Designing an antibody against a DUF3783 protein

The target was a DUF3783 domain-containing protein from the archaeal family Thermococcaceae. Its site combined several helices, neighbouring strands and a threonine-rich loop, and the binder was an antibody Fv. All structures here were predicted, and every change in binding was a computational model's judgement of those structures rather than a measurement.

Target sequence: MGKILLIGFSREEYKELKQLLKHELVCVPEYCKDWTVGSIVERKNLEGRCDWHLRKFIIMHNLTNEEIKNVIKLVKPRFKDVIFATTTPTSLTWRLEDLLQELIREDEYFKRRRFAKGPFLDIKF

Starting design: VH: QVQLVQSGAEVKKPGASVKVSCKASGYTFTNGLMNWMRQAPGQGLEWMGWILIDIGTPTYADKFQGRVTFTLDTSISTAYMELSRLRSDDTAVYYCARFTKDPKTKEFYAIWGQGTLVTVSS VL: DVVMTQSPLSLPVTLGQPASISCRSSQSFVEINGSRELHWYLQKPGQSPQLLIYEISNRASGVPDRFSGSGSGTDFTLKISRVEAEDVGVYYCMQMGWNSATFGQGTKLEIK

The two are predicted to dock like this:
Amino acid sequence: MGKILLIGFSREEYKELKQLLKHELVCVPEYCKDWTVGSIVERKNLEGRCDWHLRKFIIMHNLTNEEIKNVIKLVKPRFKDVIFATTTPTSLTWRLEDLLQELIREDEYFKRRRFAKGPFLDIKF
Amino acid sequence: QVQLVQSGAEVKKPGASVKVSCKASGYTFTNGLMNWMRQAPGQGLEWMGWILIDIGTPTYADKFQGRVTFTLDTSISTAYMELSRLRSDDTAVYYCARFTKDPKTKEFYAIWGQGTLVTVSS
Amino acid sequence: DVVMTQSPLSLPVTLGQPASISCRSSQSFVEINGSRELHWYLQKPGQSPQLLIYEISNRASGVPDRFSGSGSGTDFTLKISRVEAEDVGVYYCMQMGWNSATFGQGTKLEIK
């Protein structure tokens, strides 16, 4: 069963995503920070808010490649600076906090490379 | 030393079951994936499934669904694979392998057991 | 399920010459964070498989730099810049998804 883990979304944003996406949406509460990602996706009932992080994450579990592309296509125009990821056999074994730190690090690396290649502003020191 | 030590070779008749053990030593048996693979004589590697060590949730390859069971005994750092209703074409070397990626160093480790020959013959 | 197709299946190579092994998946990898689980293993005669390359292009600890991996989408390649006698064995690619994994058929590398 496909699931989409949400972190960094308000209750209003969550409702918007529920109308936009057909998959099961899981608002991941802060008490899951120390849980493995595998235990989070296996849990049937999580309660709490998922707006405890400054960054927005959409972590897709058990979606096909076409479903993943469609989720990105639907969400990206509506929400700025969303980090999209899939679960992997590796990330399922990690604590959620460790996964989020890695996703942030990857996103920041990409942004720095883009600024370093920008029109000579970074080169003109 | 990090090792996975498997139980010894087995000879079984068609219709029986076999249970292969895989004992970990030299590291903490708290997380990661314990994979199970097999290799029929002269053939390639075939993935049978894995079990998430921390929560004990198995995933089985479709081909083995309904015949294979993965379990853990974390108190003795041991994983088990049981295959039922054996057929002659289940004759193979069975491997456990623990895959781990360190979230800080990003290094991936794959530690394989020595293999367990299971022979299914009349 | 993803099908992984290796070519060639048999690869006789002269010592000191380069070798290249192809692995093609039936499904394209989606280019997002966390979607790059393709690995290469070597099974030397009489041994358990050992990891060579993880996540397309990273050498495992202790693997000589004559081994390299590359690829994207559906096409992946393992290269050996100069084959040595100790490189004899069967090479497998492996793709891992969240719910399944698949090995290629294997490529038997032999010294001719």

Numbering runs sequentially along each chain, not by an antibody scheme. Binder residues carry VH or VL, and unprefixed residues belong to the target. At the start, both chains gathered around Pro89, while CDR-H3 lay against Trp94 and CDR-L1 reached Asn65 and Thr86. Each candidate was made from the best design so far.

1. VH P103W, in CDR-H3, made the antibody less likely to bind, by the model. Proline had rested against Trp94 and Asp98. Tryptophan kept both contacts, reached Gln101 and hydrogen-bonded to Asp98. Those gains did not explain the decline, though the bulky ring may have been awkward to accommodate. Proline stayed.

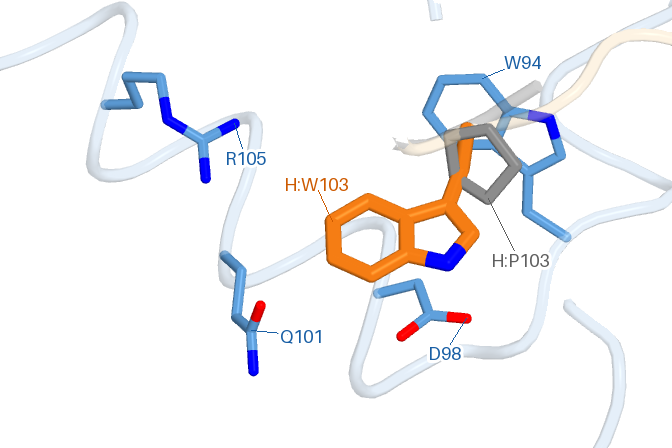
VH P103W with the old side chain gray, the new one orange, and target Trp94, Asp98, Gln101 and Arg105 blue. Each close-up shows one of several predicted models, with close polar atoms joined by dashes; the description keeps to bonds found in a majority of the models.

2. VH K101F, also in CDR-H3, was inferior by the score and was dropped. Like lysine, phenylalanine lay against Thr90 and Trp94 and made a backbone hydrogen bond to the latter. With the contacts preserved, one possible explanation was that a flexible, positive side chain suited this acidic neighbourhood better than a rigid ring.

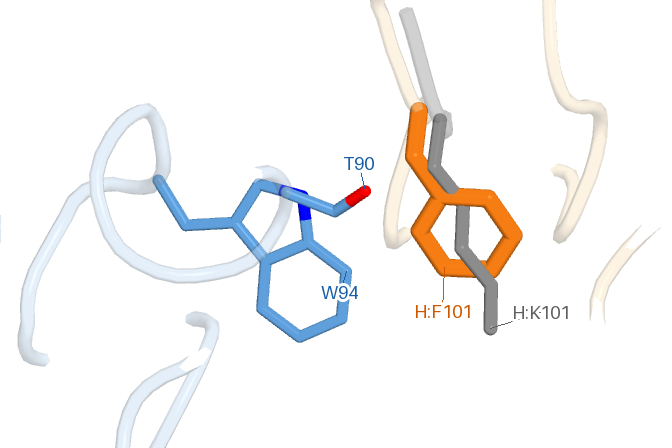
VH K101F beside target Thr90 and Trp94.

3. Combining VH D54S, VL S28W and VL G34L gave an inferior candidate by the score, and none was kept. In CDR-H2, the shorter serine lost aspartate's hydrogen bond and packing with Thr36. In CDR-L1, the tryptophan lost a backbone hydrogen bond to Asn65, while the leucine gained one to Glu106. The losses may have outweighed that gain.

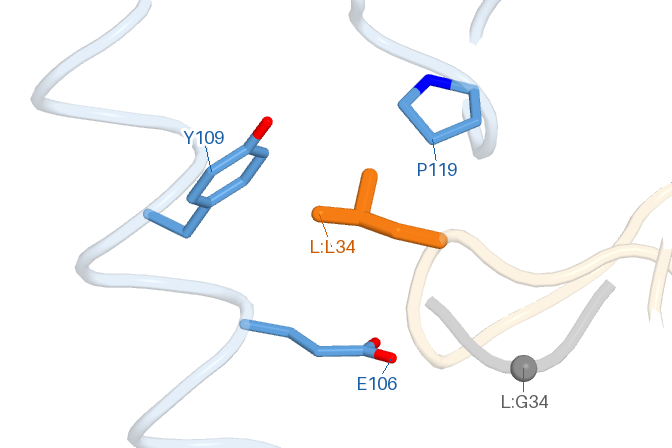
VL G34L near target Glu106, Tyr109 and Pro119, with the old binder laid onto the new pose.

4. With VH T57K in CDR-H2, the antibody was more likely to bind, by the model. Threonine had only grazed Glu42, on a target helix. Lysine packed against it and formed a salt bridge, so added reach and complementary charge probably explained the gain. This became the best design so far.

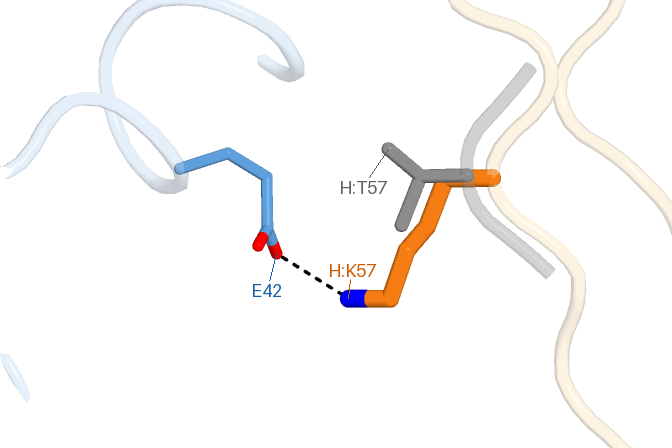
VH T57K beside target Glu42.

5. VL V30I, in CDR-L1, left the score about level and was set aside. Isoleucine, one carbon larger, kept valine's contacts with Asn65 and Ile68 and added Phe125. However, VL Ser28 lost its backbone hydrogen bond to Asn65, and VL Glu37 stopped packing against Thr88 and Pro89, perhaps cancelling any benefit.

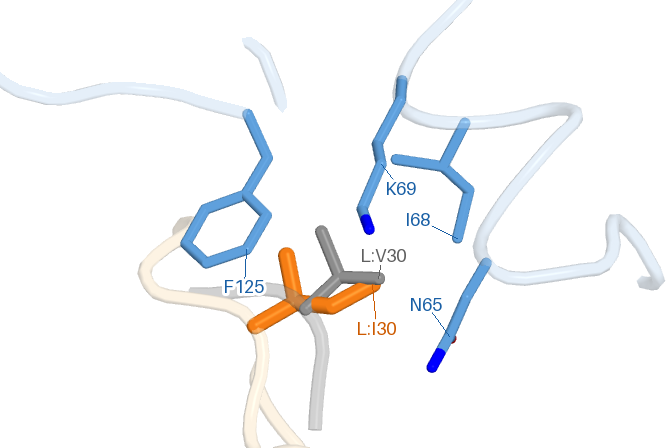
VL V30I among target Asn65, Ile68, Lys69 and Phe125.

6. VL W98V, in CDR-L3, proved superior by the score. Tryptophan had touched His61 and Asn62, hydrogen-bonding to the latter. Valine touched both and also Thr87, Thr88 and Leu92, while VL Asn99 took over hydrogen bonding to Asn62. The compact, branched side chain apparently nestled against the target loop more easily. It was carried forward alongside VH T57K.

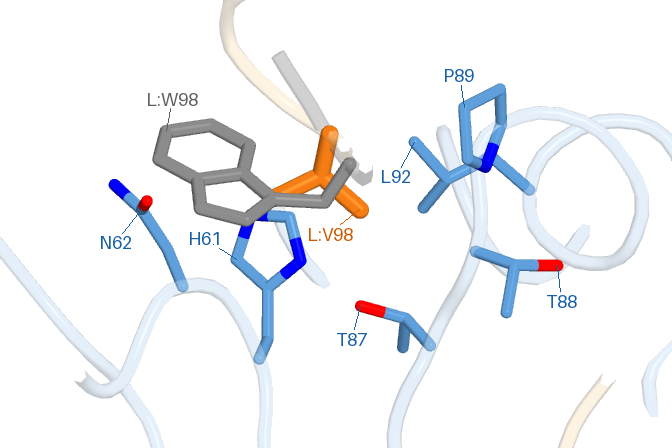
VL W98V with target His61, Asn62, Thr87, Thr88, Pro89 and Leu92.

7. Together, VH K57H, VL N33Y and VL G97M were about as likely to bind as the best design so far, by the model. Histidine replaced the Glu42 salt bridge with a hydrogen bond. The CDR-L1 tyrosine lost asparagine's bond to the Phe84 backbone but added packing against Glu102, Leu103 and Glu106. Methionine, like glycine, scarcely met Pro89. Gains and losses may have balanced, and the set was not kept.

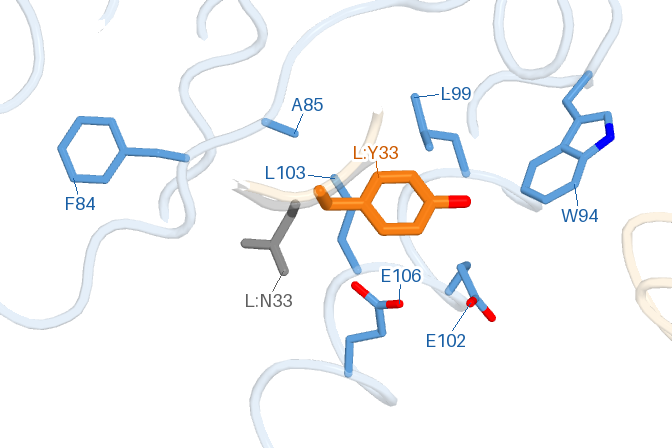
VL N33Y with target residues including Phe84, Ala85, Glu102, Leu103 and Glu106.

8. VL V30I, now in a design containing VL Val98, again made little difference to the score. Here valine touched only Asn65, and isoleucine added Ile68. That modest hydrophobic contact seemed insufficient by itself, and valine remained.

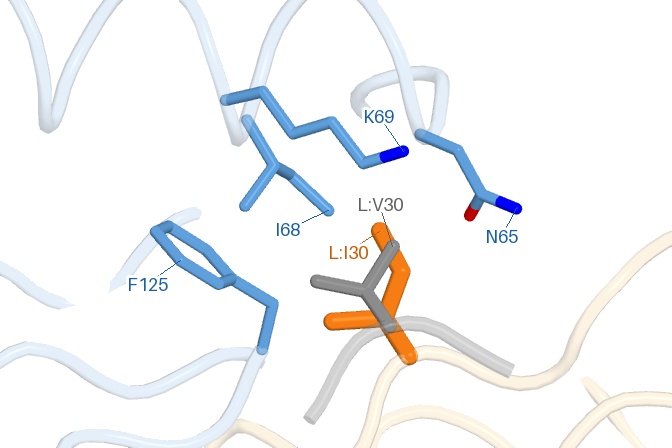
VL V30I near target Asn65, Ile68, Lys69 and Phe125.

9. VH D102T, VH K106N and VL G34N roughly tied with the best design so far and were not adopted. In CDR-H3, threonine brushed Trp94 as aspartate had, while asparagine exchanged lysine's Glu102 salt bridge for a hydrogen bond. Removing the positive charge near Arg105 may have compensated. VL Asn34 found no steady partner, and VL Asn33 lost its hydrogen bonds to the backbones of Phe84 and Thr86.

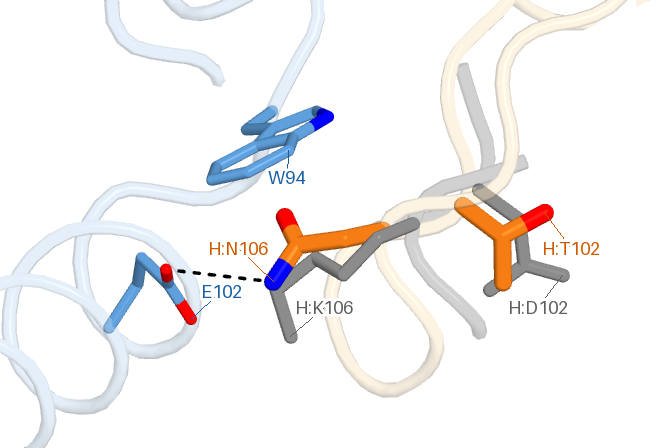
VH K106N and VH D102T beside target Trp94 and Glu102.

10. After VH Y109T in CDR-H3, the score was essentially unchanged. Neither residue made lasting contact with the target, which probably explained why removing a large ring mattered so little. Tyrosine was retained.

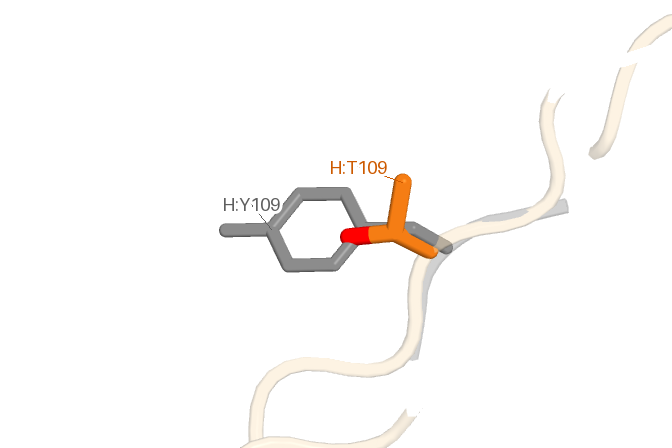
VH Y109T, with no target residue close enough to draw.

11. VH W50V, in CDR-H2, left the antibody about equally likely to bind, by the model. Tryptophan had leaned on Pro89, whereas valine made no steady contact. That packing seemed dispensable, perhaps because other binder residues also covered the proline. The best design so far stood.

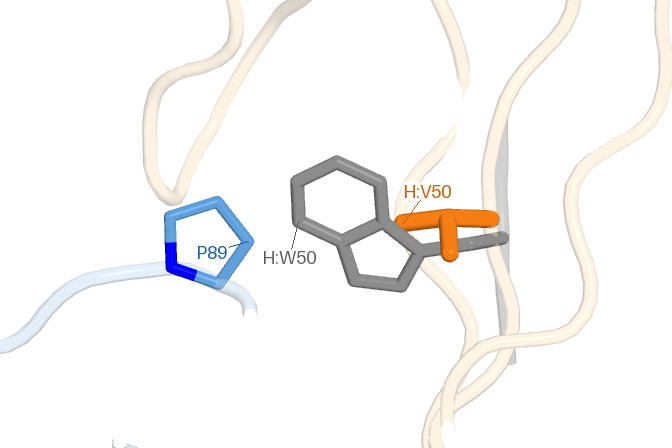
VH W50V beside target Pro89.

12. The candidate with VH D54H, VH I55G and VH K101W was less likely to bind, by the model, and was discarded. Histidine preserved the Thr36 contacts, but glycine gave up isoleucine's packing against Ser39 and Glu42. Tryptophan gained Pro89, Thr93 and a hydrogen bond to Thr90, yet stopped packing against Trp94. VH Leu33 and VH Trp50 both lost Pro89, suggesting crowding, although no single substitution could be blamed.

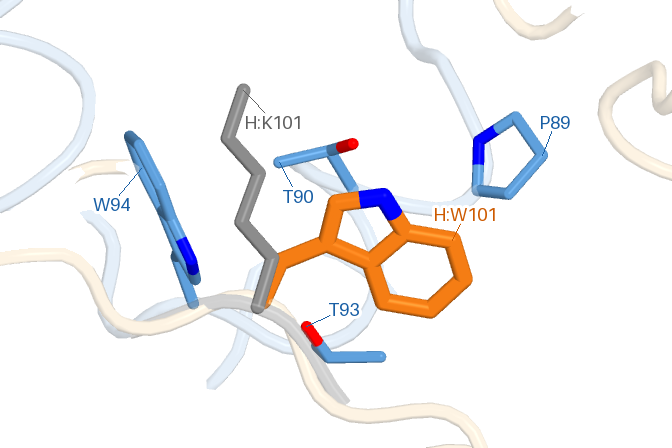
VH K101W among target Pro89, Thr90, Thr93 and Trp94.

13. VH K57R, VH K101Y and VL G34Y together were far inferior by the score and were rejected. Arginine kept the Glu42 salt bridge, VH Tyr101 kept lysine's contacts, and VL Tyr34 reached Phe110. Elsewhere, VH Lys106 lost its packing against Glu102, and VL Asn33 lost its hold on Phe84 and Ala85. The new rings may have disturbed their loops, but the contacts did not fully explain so large a drop.

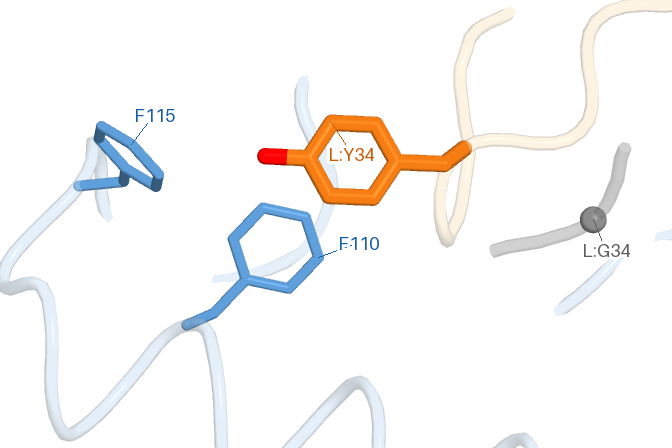
VL G34Y near target Phe110 and Phe115, with the old binder laid onto the new pose.

14. The score hardly moved with VH P103S, so proline remained. Serine preserved the Trp94 and Asp98 contacts and hydrogen-bonded to Asp98. Tryptophan had also made such a bond, suggesting that it brought little benefit and that small size mattered more here.

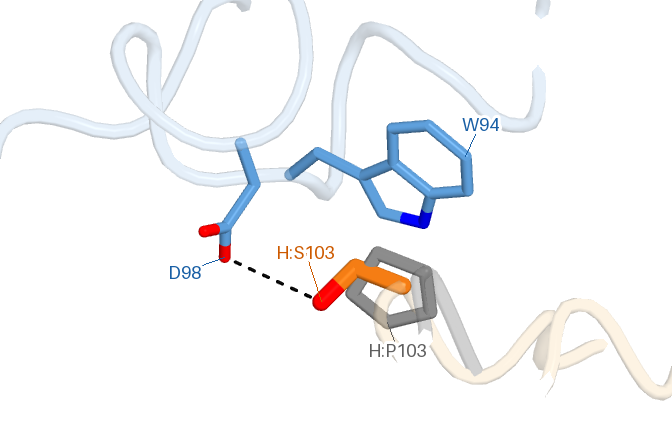
VH P103S beside target Trp94 and Asp98.

15. VL G97A, in CDR-L3, was about neutral by the score and was not kept. Alanine only skimmed Pro89, as glycine had, so its extra methyl group appeared tolerated but unused.

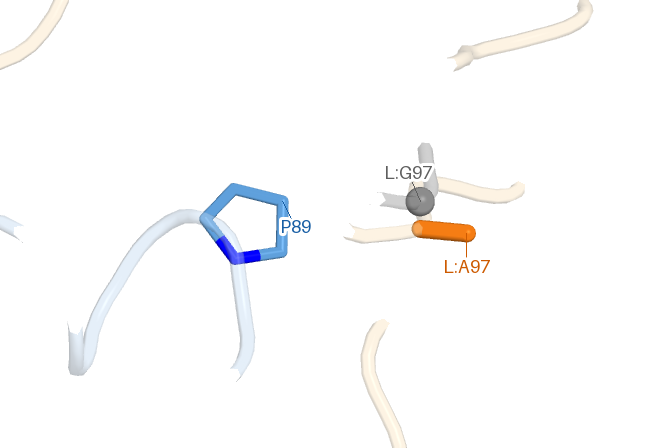
VL G97A beside target Pro89.

16. With VL V30I, VL E31Q and VL G97L, the antibody was more likely to bind, by the model, and all were kept. Isoleucine extended its packing from Asn65 to Ile68 and Lys69 and made a backbone hydrogen bond to Asn65. Where glutamate had lacked a steady partner, neutral glutamine hydrogen-bonded to Thr86 and touched Thr88. Backbone pairing with Thr86 shifted from VL Asn33 to VL Ile32, while the leucine hardly reached Pro89. A reseated CDR-L1 was a plausible cause, though the credit belonged to the combination.

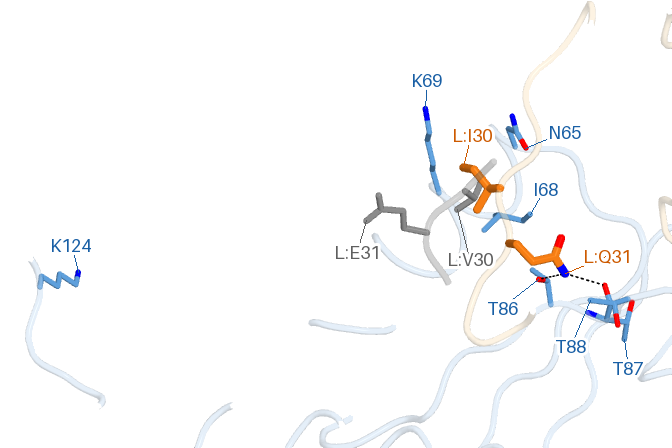
VL V30I and VL E31Q with target Asn65, Ile68, Lys69, Thr86, Thr87, Thr88 and Lys124.

That candidate was the best overall and far superior to the start by the score. It carried VH T57K plus VL V30I, E31Q, G97L and W98V, and its interface was predicted with confidence.

Final design: VH: QVQLVQSGAEVKKPGASVKVSCKASGYTFTNGLMNWMRQAPGQGLEWMGWILIDIGKPTYADKFQGRVTFTLDTSISTAYMELSRLRSDDTAVYYCARFTKDPKTKEFYAIWGQGTLVTVSS VL: DVVMTQSPLSLPVTLGQPASISCRSSQSFIQINGSRELHWYLQKPGQSPQLLIYEISNRASGVPDRFSGSGSGTDFTLKISRVEAEDVGVYYCMQMLVNSATFGQGTKLEIK

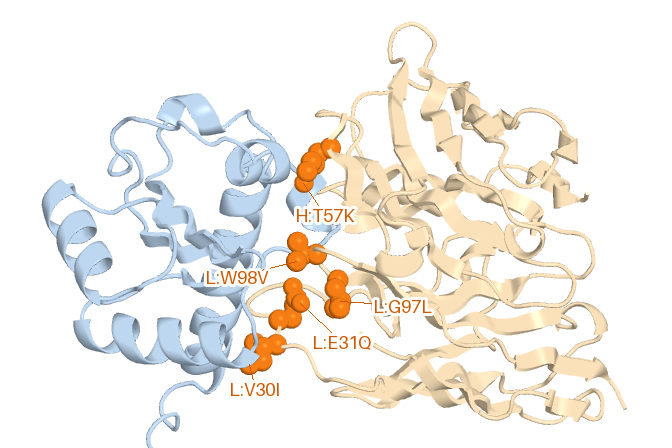
The final complex, with the target pale blue, the binder pale orange and side chains that differ from the start as orange spheres.

For this target, the predictions favored a long, positive side chain at VH 57 facing Glu42 and a compact hydrophobic one at VL 98 beside Thr87, Thr88 and Leu92. They also favored, as part of a combination, hydrophobic VL Ile30 against the Ile68 helix and polar VL Gln31 beside Thr86. The retained core included VL Ile32 along the target strand, VL Glu37 hydrogen-bonding to Thr88 and Thr90, and VH Lys101 and VH Pro103 against Trp94.

The predictions argued against aromatic rings at VH 101 and tryptophan at VH 103. Bulky residues at VL 34 and lost contacts at VH 54 or VH 55 also looked unfavorable, though only combinations tested them. Overall, the model favored matched charge and close fit over sheer side-chain size.